The surface this binder covers is mostly helical: a patch of aromatic and aliphatic side chains, bordered by acidic residues, arginines and a proline-rich loop. It belongs to a DUF3263 domain-containing protein from Rhodococcus. All structures and binding outcomes here are computed predictions, not measurements.

Target sequence: MGWSRFEVRWCALGGGPAETIMADFGMDAAAFFRHLAEYLELSPPTPLRPDLLERMKAVARRRLWLAT

Starting design, a 79-residue minibinder: MKKLSKEERKAFEKAMKEAAKELRRELSGISGIPPQFISDLVRLFRRFARAILKKGSASALRRVRKIKREVVEFVREVQ

Predicted structure:
Amino acid sequence: MGWSRFEVRWCALGGGPAETIMADFGMDAAAFFRHLAEYLELSPPTPLRPDLLERMKAVARRRLWLAT
Amino acid sequence: MKKLSKEERKAFEKAMKEAAKELRRELSGISGIPPQFISDLVRLFRRFARAILKKGSASALRRVRKIKREVVEFVREVQ
């Protein structure tokens, strides 16, 4: 069972799952969309139309902003 | 108290597994989204849901369901 780029990036984000989730209660969506935005920047699903990828990034960032 | 009974853990795992299957089904019904991206979203969702459940909060299932809803709305906005 090989590791996808997503799994490698996730593991490299700073330790175990507890550290990832130790943010405040109101931060579930913020934490999720922060990681999603990083994934889209570093390991986007390919091939992907550039306009769709940019829209994904923009929506993820907006939802991150709204959650904080 | 963060300790869950064996029965509560089993119920949460079952509910989480069903929520993830539901998420994949809903995302697969949305056109224009690459299948690999759907799989990645479901995988990320499961990891967050598991971490939320490990904290053992009384609201854990509600929080998991909220994240699921947020993911579906994200994809619908992107399409």
């Amino acid at each position: 069972m090989g590791w996808s780029r997503f799994e490698v990036r996730w593991c490299a984000l700073g330790g175990g799952p507890a550290e990832t989730i130790m943010a405040d209660f109101g931060m579930d969506a913020a934490a999720f969309f922060r990681h999603l935005a990083e994934y889209l920047e570093l390991s986007p699903p390919t091939p992907l139309r550039p306009d769709l990828l940019e829209r994904m990034k923009a929506v993820a960032r907006r939802r991150l902003w709204l959650a904080t | 108290m963060k300790k869950l009974s064996k029965e509560e853990r089993k119920a949460f795992e079952k509910a989480m597994k069903e929520a993830a299957k539901e998420l994949r089904r809903e995302l697969s019904g949305i056109s224009g989204i690459p299948p690999q991206f759907i799989s990645d979203l479901v995988r990320l969702f499961r990891r967050f849901a598991r971490a939320i459940l490990k904290k053992g909060s009384a609201s854990a299932l509600r929080r998991v369901r909220k994240i699921k809803r947020e993911v579906v709305e994200f994809v619908r906005e992107v399409q």

The binder lays its second and third helices across the target's F32, F33, L36 and M56, and forms salt bridges with the target's D28, R62 and R63. Every mutation below is in the binder, and each mutant is made from, and compared with, the best design so far.

What happens with R43->Q, A51->G and R63->K together? The first two positions have no steady contact, while the binder's R63 forms a salt bridge with target D28.

Result: Predicted binding is weaker. The salt bridge disappears, and all three new residues only graze the target. The lost charge pair may matter, as may putting flexible glycine in a helix.

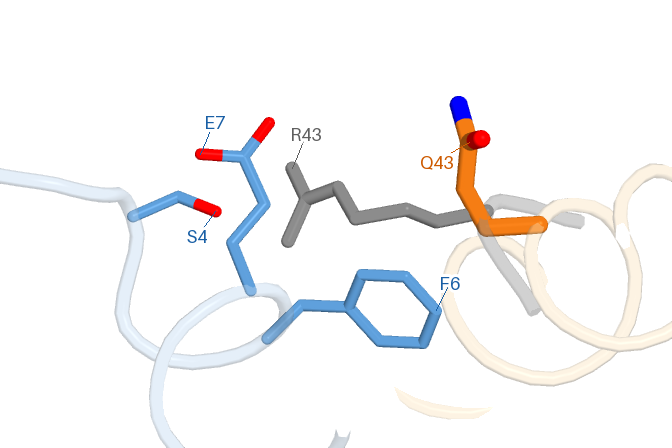
R43->Q beside target S4, F6 and E7, with the old side chain gray, the new one orange and target residues blue. Only one of the repeated predictions is pictured each time, with dashes for its possible hydrogen bonds; a bond that most other predictions lack is treated as absent in the text.

What does R43->S do alone? This arginine in the second helix has no steady partner.

Result: The mutant ranks about the same. Serine rests against target F6, but neither residue appears important in this pose.

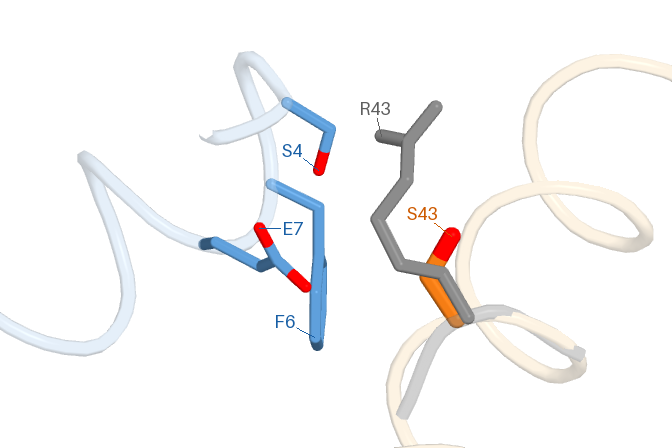
R43->S near target S4, F6 and E7.

How do F45->I, F48->V and F74->V fare? F45 brushes target F32, F48 lies against target A31, F32 and H35, and F74 sits among target F33, L36, M56, V59, A60 and R63.

Result: The mutant ranks far worse, and no reliable pose emerges. Smaller, branched side chains probably cannot fill the space of the rings, though the three losses cannot be separated.

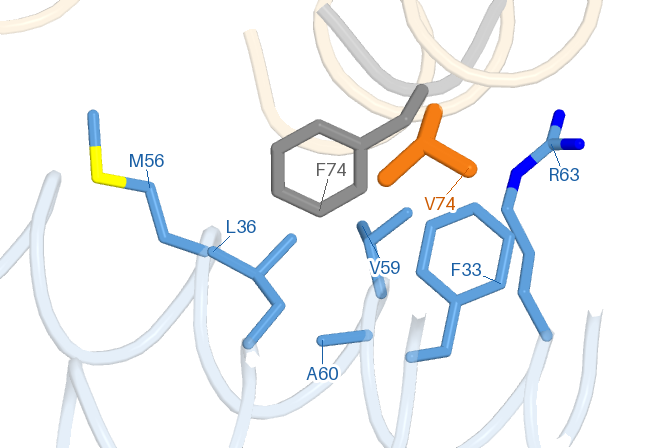
F74->V, laid onto the earlier pose, among target F33, L36, M56 and V59.

What follows from D40->N, L44->F and E77->R? D40 hydrogen-bonds to target Y39, and L44 contacts target W10, F32, H35 and L36. E77 touches target V59 and pairs with target R62 and R63.

Result: Predicted binding is much weaker. N40 loses the hydrogen bond, F44 keeps only target F32, and R77 puts a positive charge near target R63. Repulsion and poorer packing are both plausible causes.

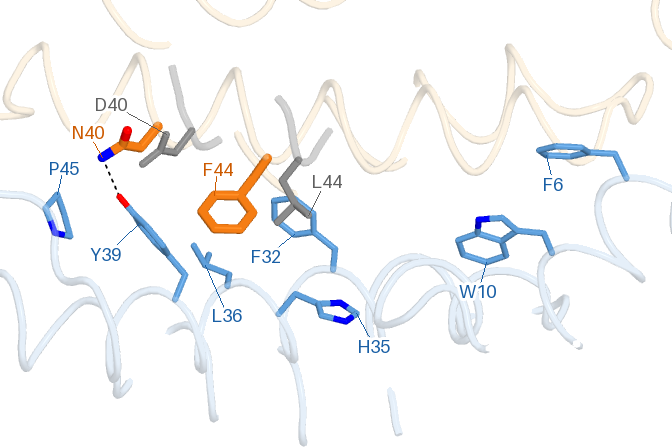
L44->F and D40->N near target F32, H35, L36 and Y39.

What about F37->Q, F48->Y and E70->Q? F37 contacts target L36, Y39, L40, P45 and M56, and F48 covers target A31, F32 and H35. E70 touches target F33 and pairs with target R63.

Result: The combination is computed to be highly unfavorable, and the pose shifts. Q37 reaches only target L48, Y48 hydrogen-bonds to the backbone of target D28, and Q70 loses the salt bridge. Polar groups may be poorly suited to the greasy sites at 37 and 48.

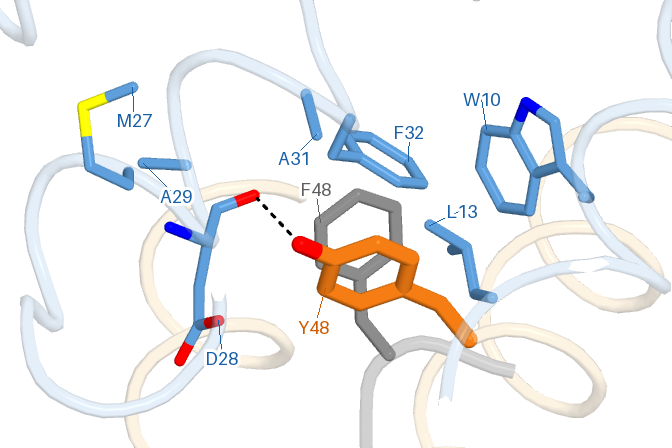
F48->Y near target D28, A31 and F32.

What if the only mutation is E70->S, at the glutamate that meets target F33 and R63?

Result: Predicted binding is essentially unchanged. Serine still touches target F33, so the salt bridge looks dispensable here. Its loss alone probably does not explain the previous mutant.

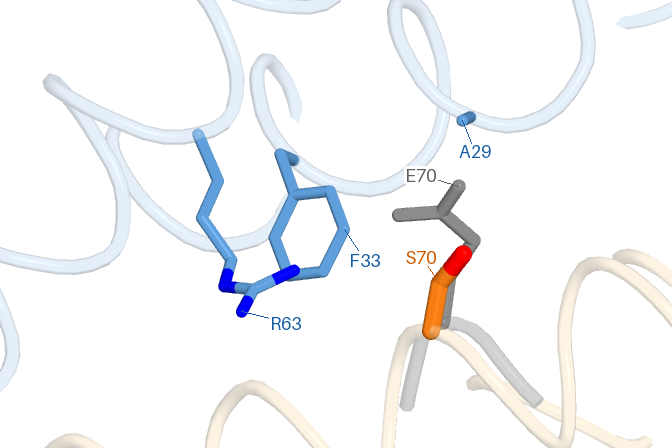
E70->S beside target A29, F33 and R63.

How do D40->M, K66->A and I67->L affect the interface? D40 hydrogen-bonds to target Y39, K66 has no steady partner, and I67 rests on target D28 and A29.

Result: The mutant outperforms in silico and becomes the best design so far, carrying all three mutations forward. In a shifted pose, M40 contacts target L36 and Y39, A66 meets target F25, and L67 meets target F32, while the binder's F37 loses several partners. Trading charged residues for nonpolar ones likely suits this hydrophobic face, but no single mutation can be credited.

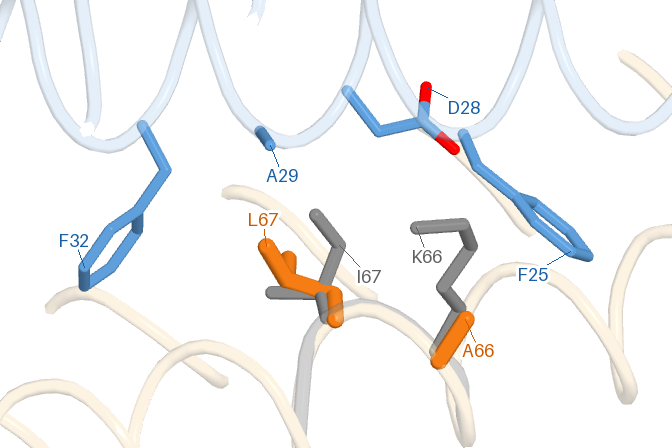
I67->L and K66->A near target F25, D28 and F32, with the old binder laid onto the new pose.

What does E77->D change? The glutamate pairs with target R62 and R63, touches target V59 and now has a backbone hydrogen bond with target R55.

Result: The ranking holds about level. The shorter aspartate keeps all these contacts, suggesting some latitude in length.

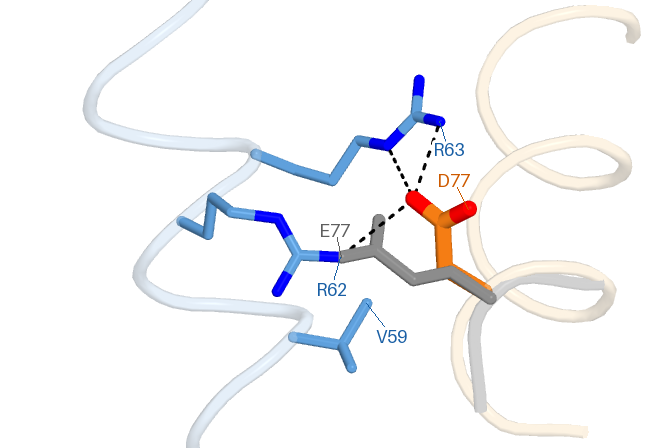
E77->D near target V59, R62 and R63, with the old binder laid onto the new pose.

Where do P34->V, L44->G and R47->K lead? P34, in a loop, contacts target L48 and L52. L44 lies on target F32 and H35, and R47 grazes that histidine.

Result: The mutant ranks worse, and its pose moves. V34 meets target P47 and K47 meets target C11, while G44 hardly reaches the target. Glycine probably leaves a gap where leucine packed, and may loosen the helix.

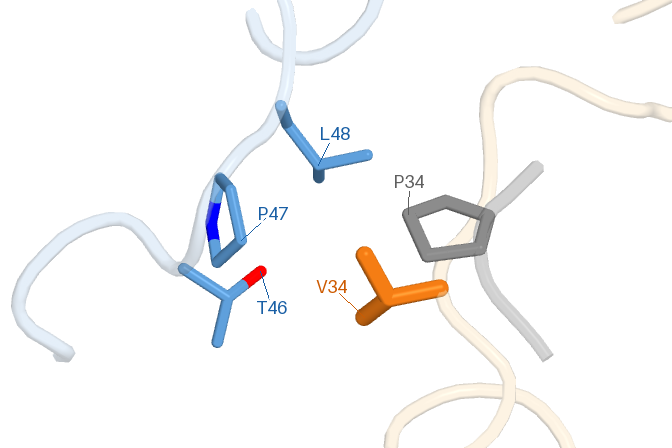
P34->V near target T46, P47 and L48, with the old binder laid onto the new pose.

What is the effect of G32->A, L67->Q and F74->W? G32 skims target L52, L67 lies on target F32, and F74 occupies the site around target F33, L36 and V59.

Result: These mutations are predicted to weaken binding greatly. A32 has no steady contact, but Q67 and W74 keep their neighbors and add hydrogen bonds to the backbones of target A29 and M56, respectively. The contacts do not explain the drop; crowding by tryptophan or burial of a polar amide might.

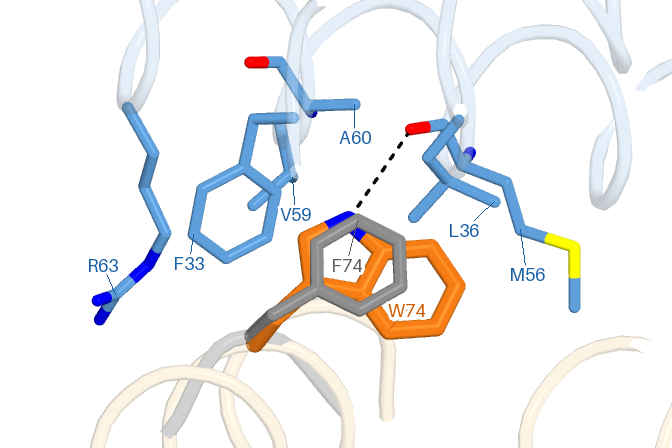
F74->W among target F33, L36, M56 and V59.

How does F37->M fare, now that the ring's only steady partner is target M56?

Result: The change is computed to be roughly neutral. Methionine keeps that contact and adds target P45, so a ring seems unnecessary here.

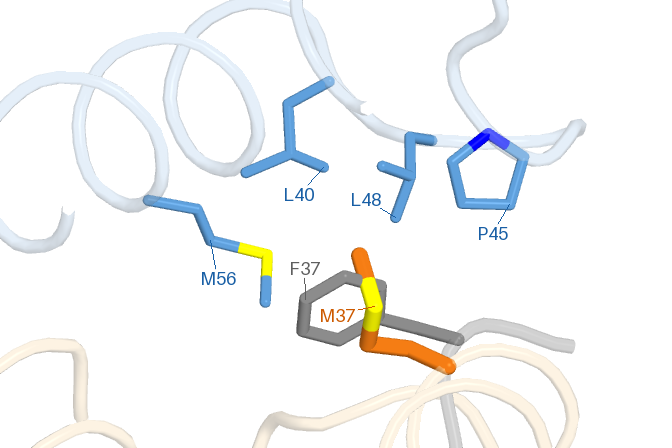
F37->M near target L40, P45, L48 and M56.

And F37->V, at the same site against target M56?

Result: Predicted binding is stronger, and this mutant becomes the best design so far. Valine keeps the contact, while the binder's Q36 gains target P45 and its M40 gains target L40 and P45. A compact side chain may let these neighbors settle closer, which the longer phenylalanine and methionine might hinder.

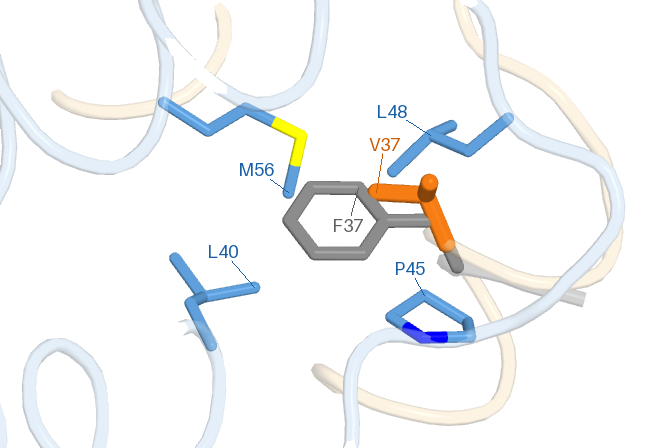
F37->V near target L40, P45, L48 and M56.

What comes of Q36->M, R43->I and R63->Y? Q36 contacts target P45 and T46 and hydrogen-bonds to the backbone of target P47. R43 now hydrogen-bonds to target Y39. The binder's R63 lies on target F25 and pairs with target D24 and D28.

Result: The mutant underperforms in silico, with a shifted pose. M36 and Y63 still pack but lose their polar interactions, and I43 loses contact. The interface edges seem to need polar partners, even though the binder's K55 picks up target D28.

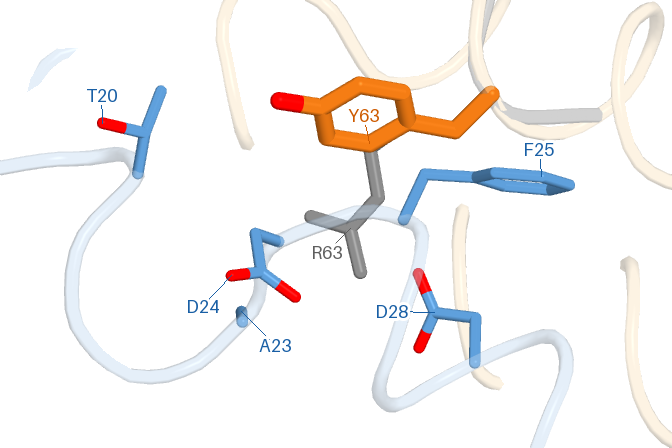
R63->Y near target D24, F25 and D28, with the old binder laid onto the new pose.

What happens with L67->Y, R69->E and E70->G? L67 contacts target F32, and R69 grazes target R5. E70 now pairs with target R9 and R63 and touches target A29 and F33.

Result: Predicted binding is far weaker. Y67 keeps target F32 and hydrogen-bonds to the backbone of target D28, but E69 and G70 have no steady contacts. Since serine was tolerated at 70 in the starting pose, bulk at 67 or glycine in the helix may matter as much as the lost salt bridges.

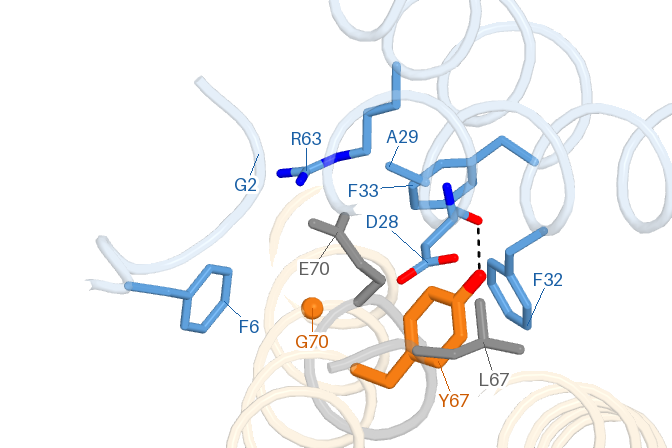
E70->G and L67->Y near target D28, F32, F33 and R63.

What does R47->T do, at an arginine that only brushes target H35?

Result: It ranks much the same. Threonine makes no steady contact, consistent with a peripheral position.

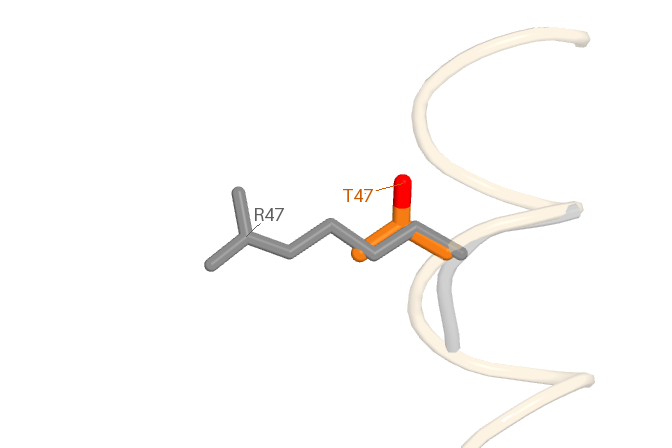
R47->T, with the old binder laid onto the new pose and no target residue close enough to draw.

How do F45->V, A66->M and F74->M compare? F45 grazes target F32, A66 touches target F25, and F74 contacts target F33, L36, M56, V59, A60 and R63.

Result: The set is computed to be unfavorable. V45 packs against target F32 and M66 adds target I21, but M74 loses target M56 and A60. Incomplete filling of that site is a likely contributor.

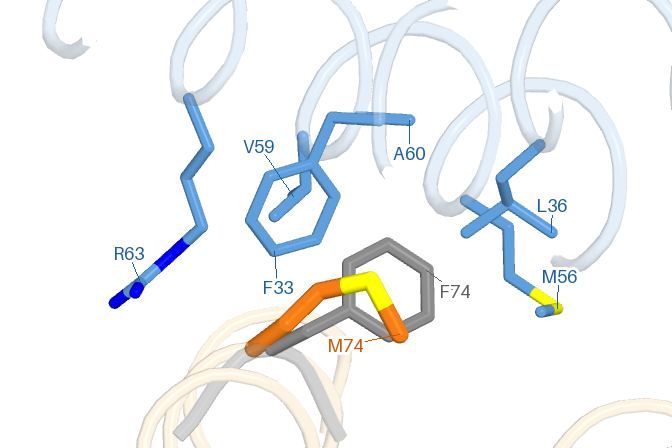
F74->M among target F33, L36, M56 and A60.

What about E77->S, at the glutamate that touches target R55 and V59 and pairs with target R62 and R63?

Result: Predicted binding stays about level. Serine gives up the salt bridges but hydrogen-bonds to target R63 and keeps its other contacts. A negative charge therefore seems optional here.

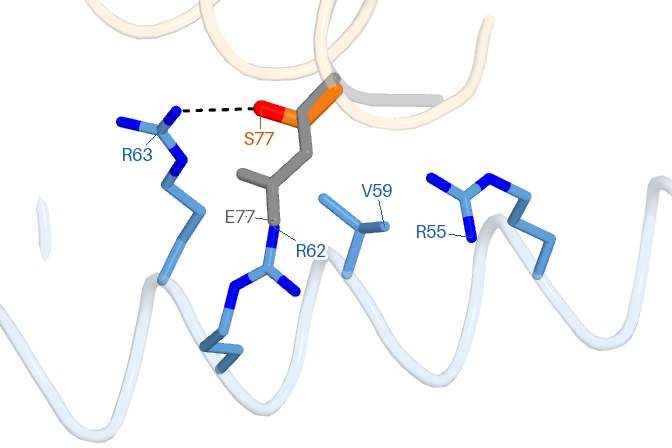
E77->S near target R55, V59, R62 and R63.

What does S59->K bring, where serine rests against target I21?

Result: The ranking hardly moves, and the mutation is not kept. Lysine retains that contact and adds a salt bridge with target D24, perhaps too exposed to water to contribute much.

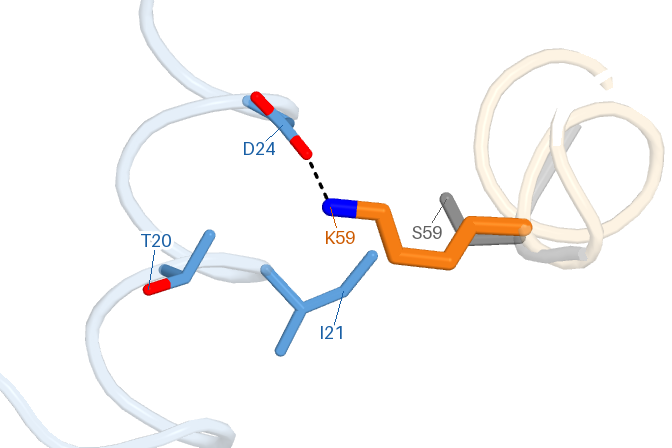
S59->K near target T20, I21 and D24.

The best design overall carries F37->V, D40->M, K66->A and I67->L. It ranks far better than the start, and its interface is predicted with confidence.

Final design: MKKLSKEERKAFEKAMKEAAKELRRELSGISGIPPQVISMLVRLFRRFARAILKKGSASALRRVRALKREVVEFVREVQ

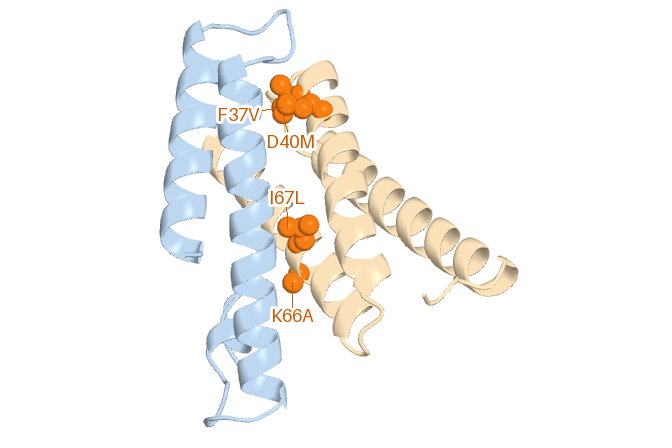
The final complex, with the target pale blue, the binder pale orange and the side chains that differ from the start as orange spheres.

For this target, the predictions favor a closely fitted nonpolar center. That means phenylalanine at binder position 74, against target F33, L36, M56 and V59, and L44, F48 and L67 around target F32. They also favor methionine at 40 along target L36 and Y39, alanine at 66 against target F25, and compact valine at 37 against target M56. Of these preferences, only the valine is established by a single mutation.

At the edges, the predictions favor keeping the binder's R63 opposite target D24 and D28, and its Q36 beside the target loop. Position 77, facing the target's arginines, accepts an acid or serine, as did position 70 in the starting pose, while 47 and 59 appear tolerant. The changes to avoid, all seen in combinations with weaker predicted binding, are resizing F74, placing polar groups at 37, 48 or 67, putting glycine in the helices, and facing target R62 and R63 with a positive charge.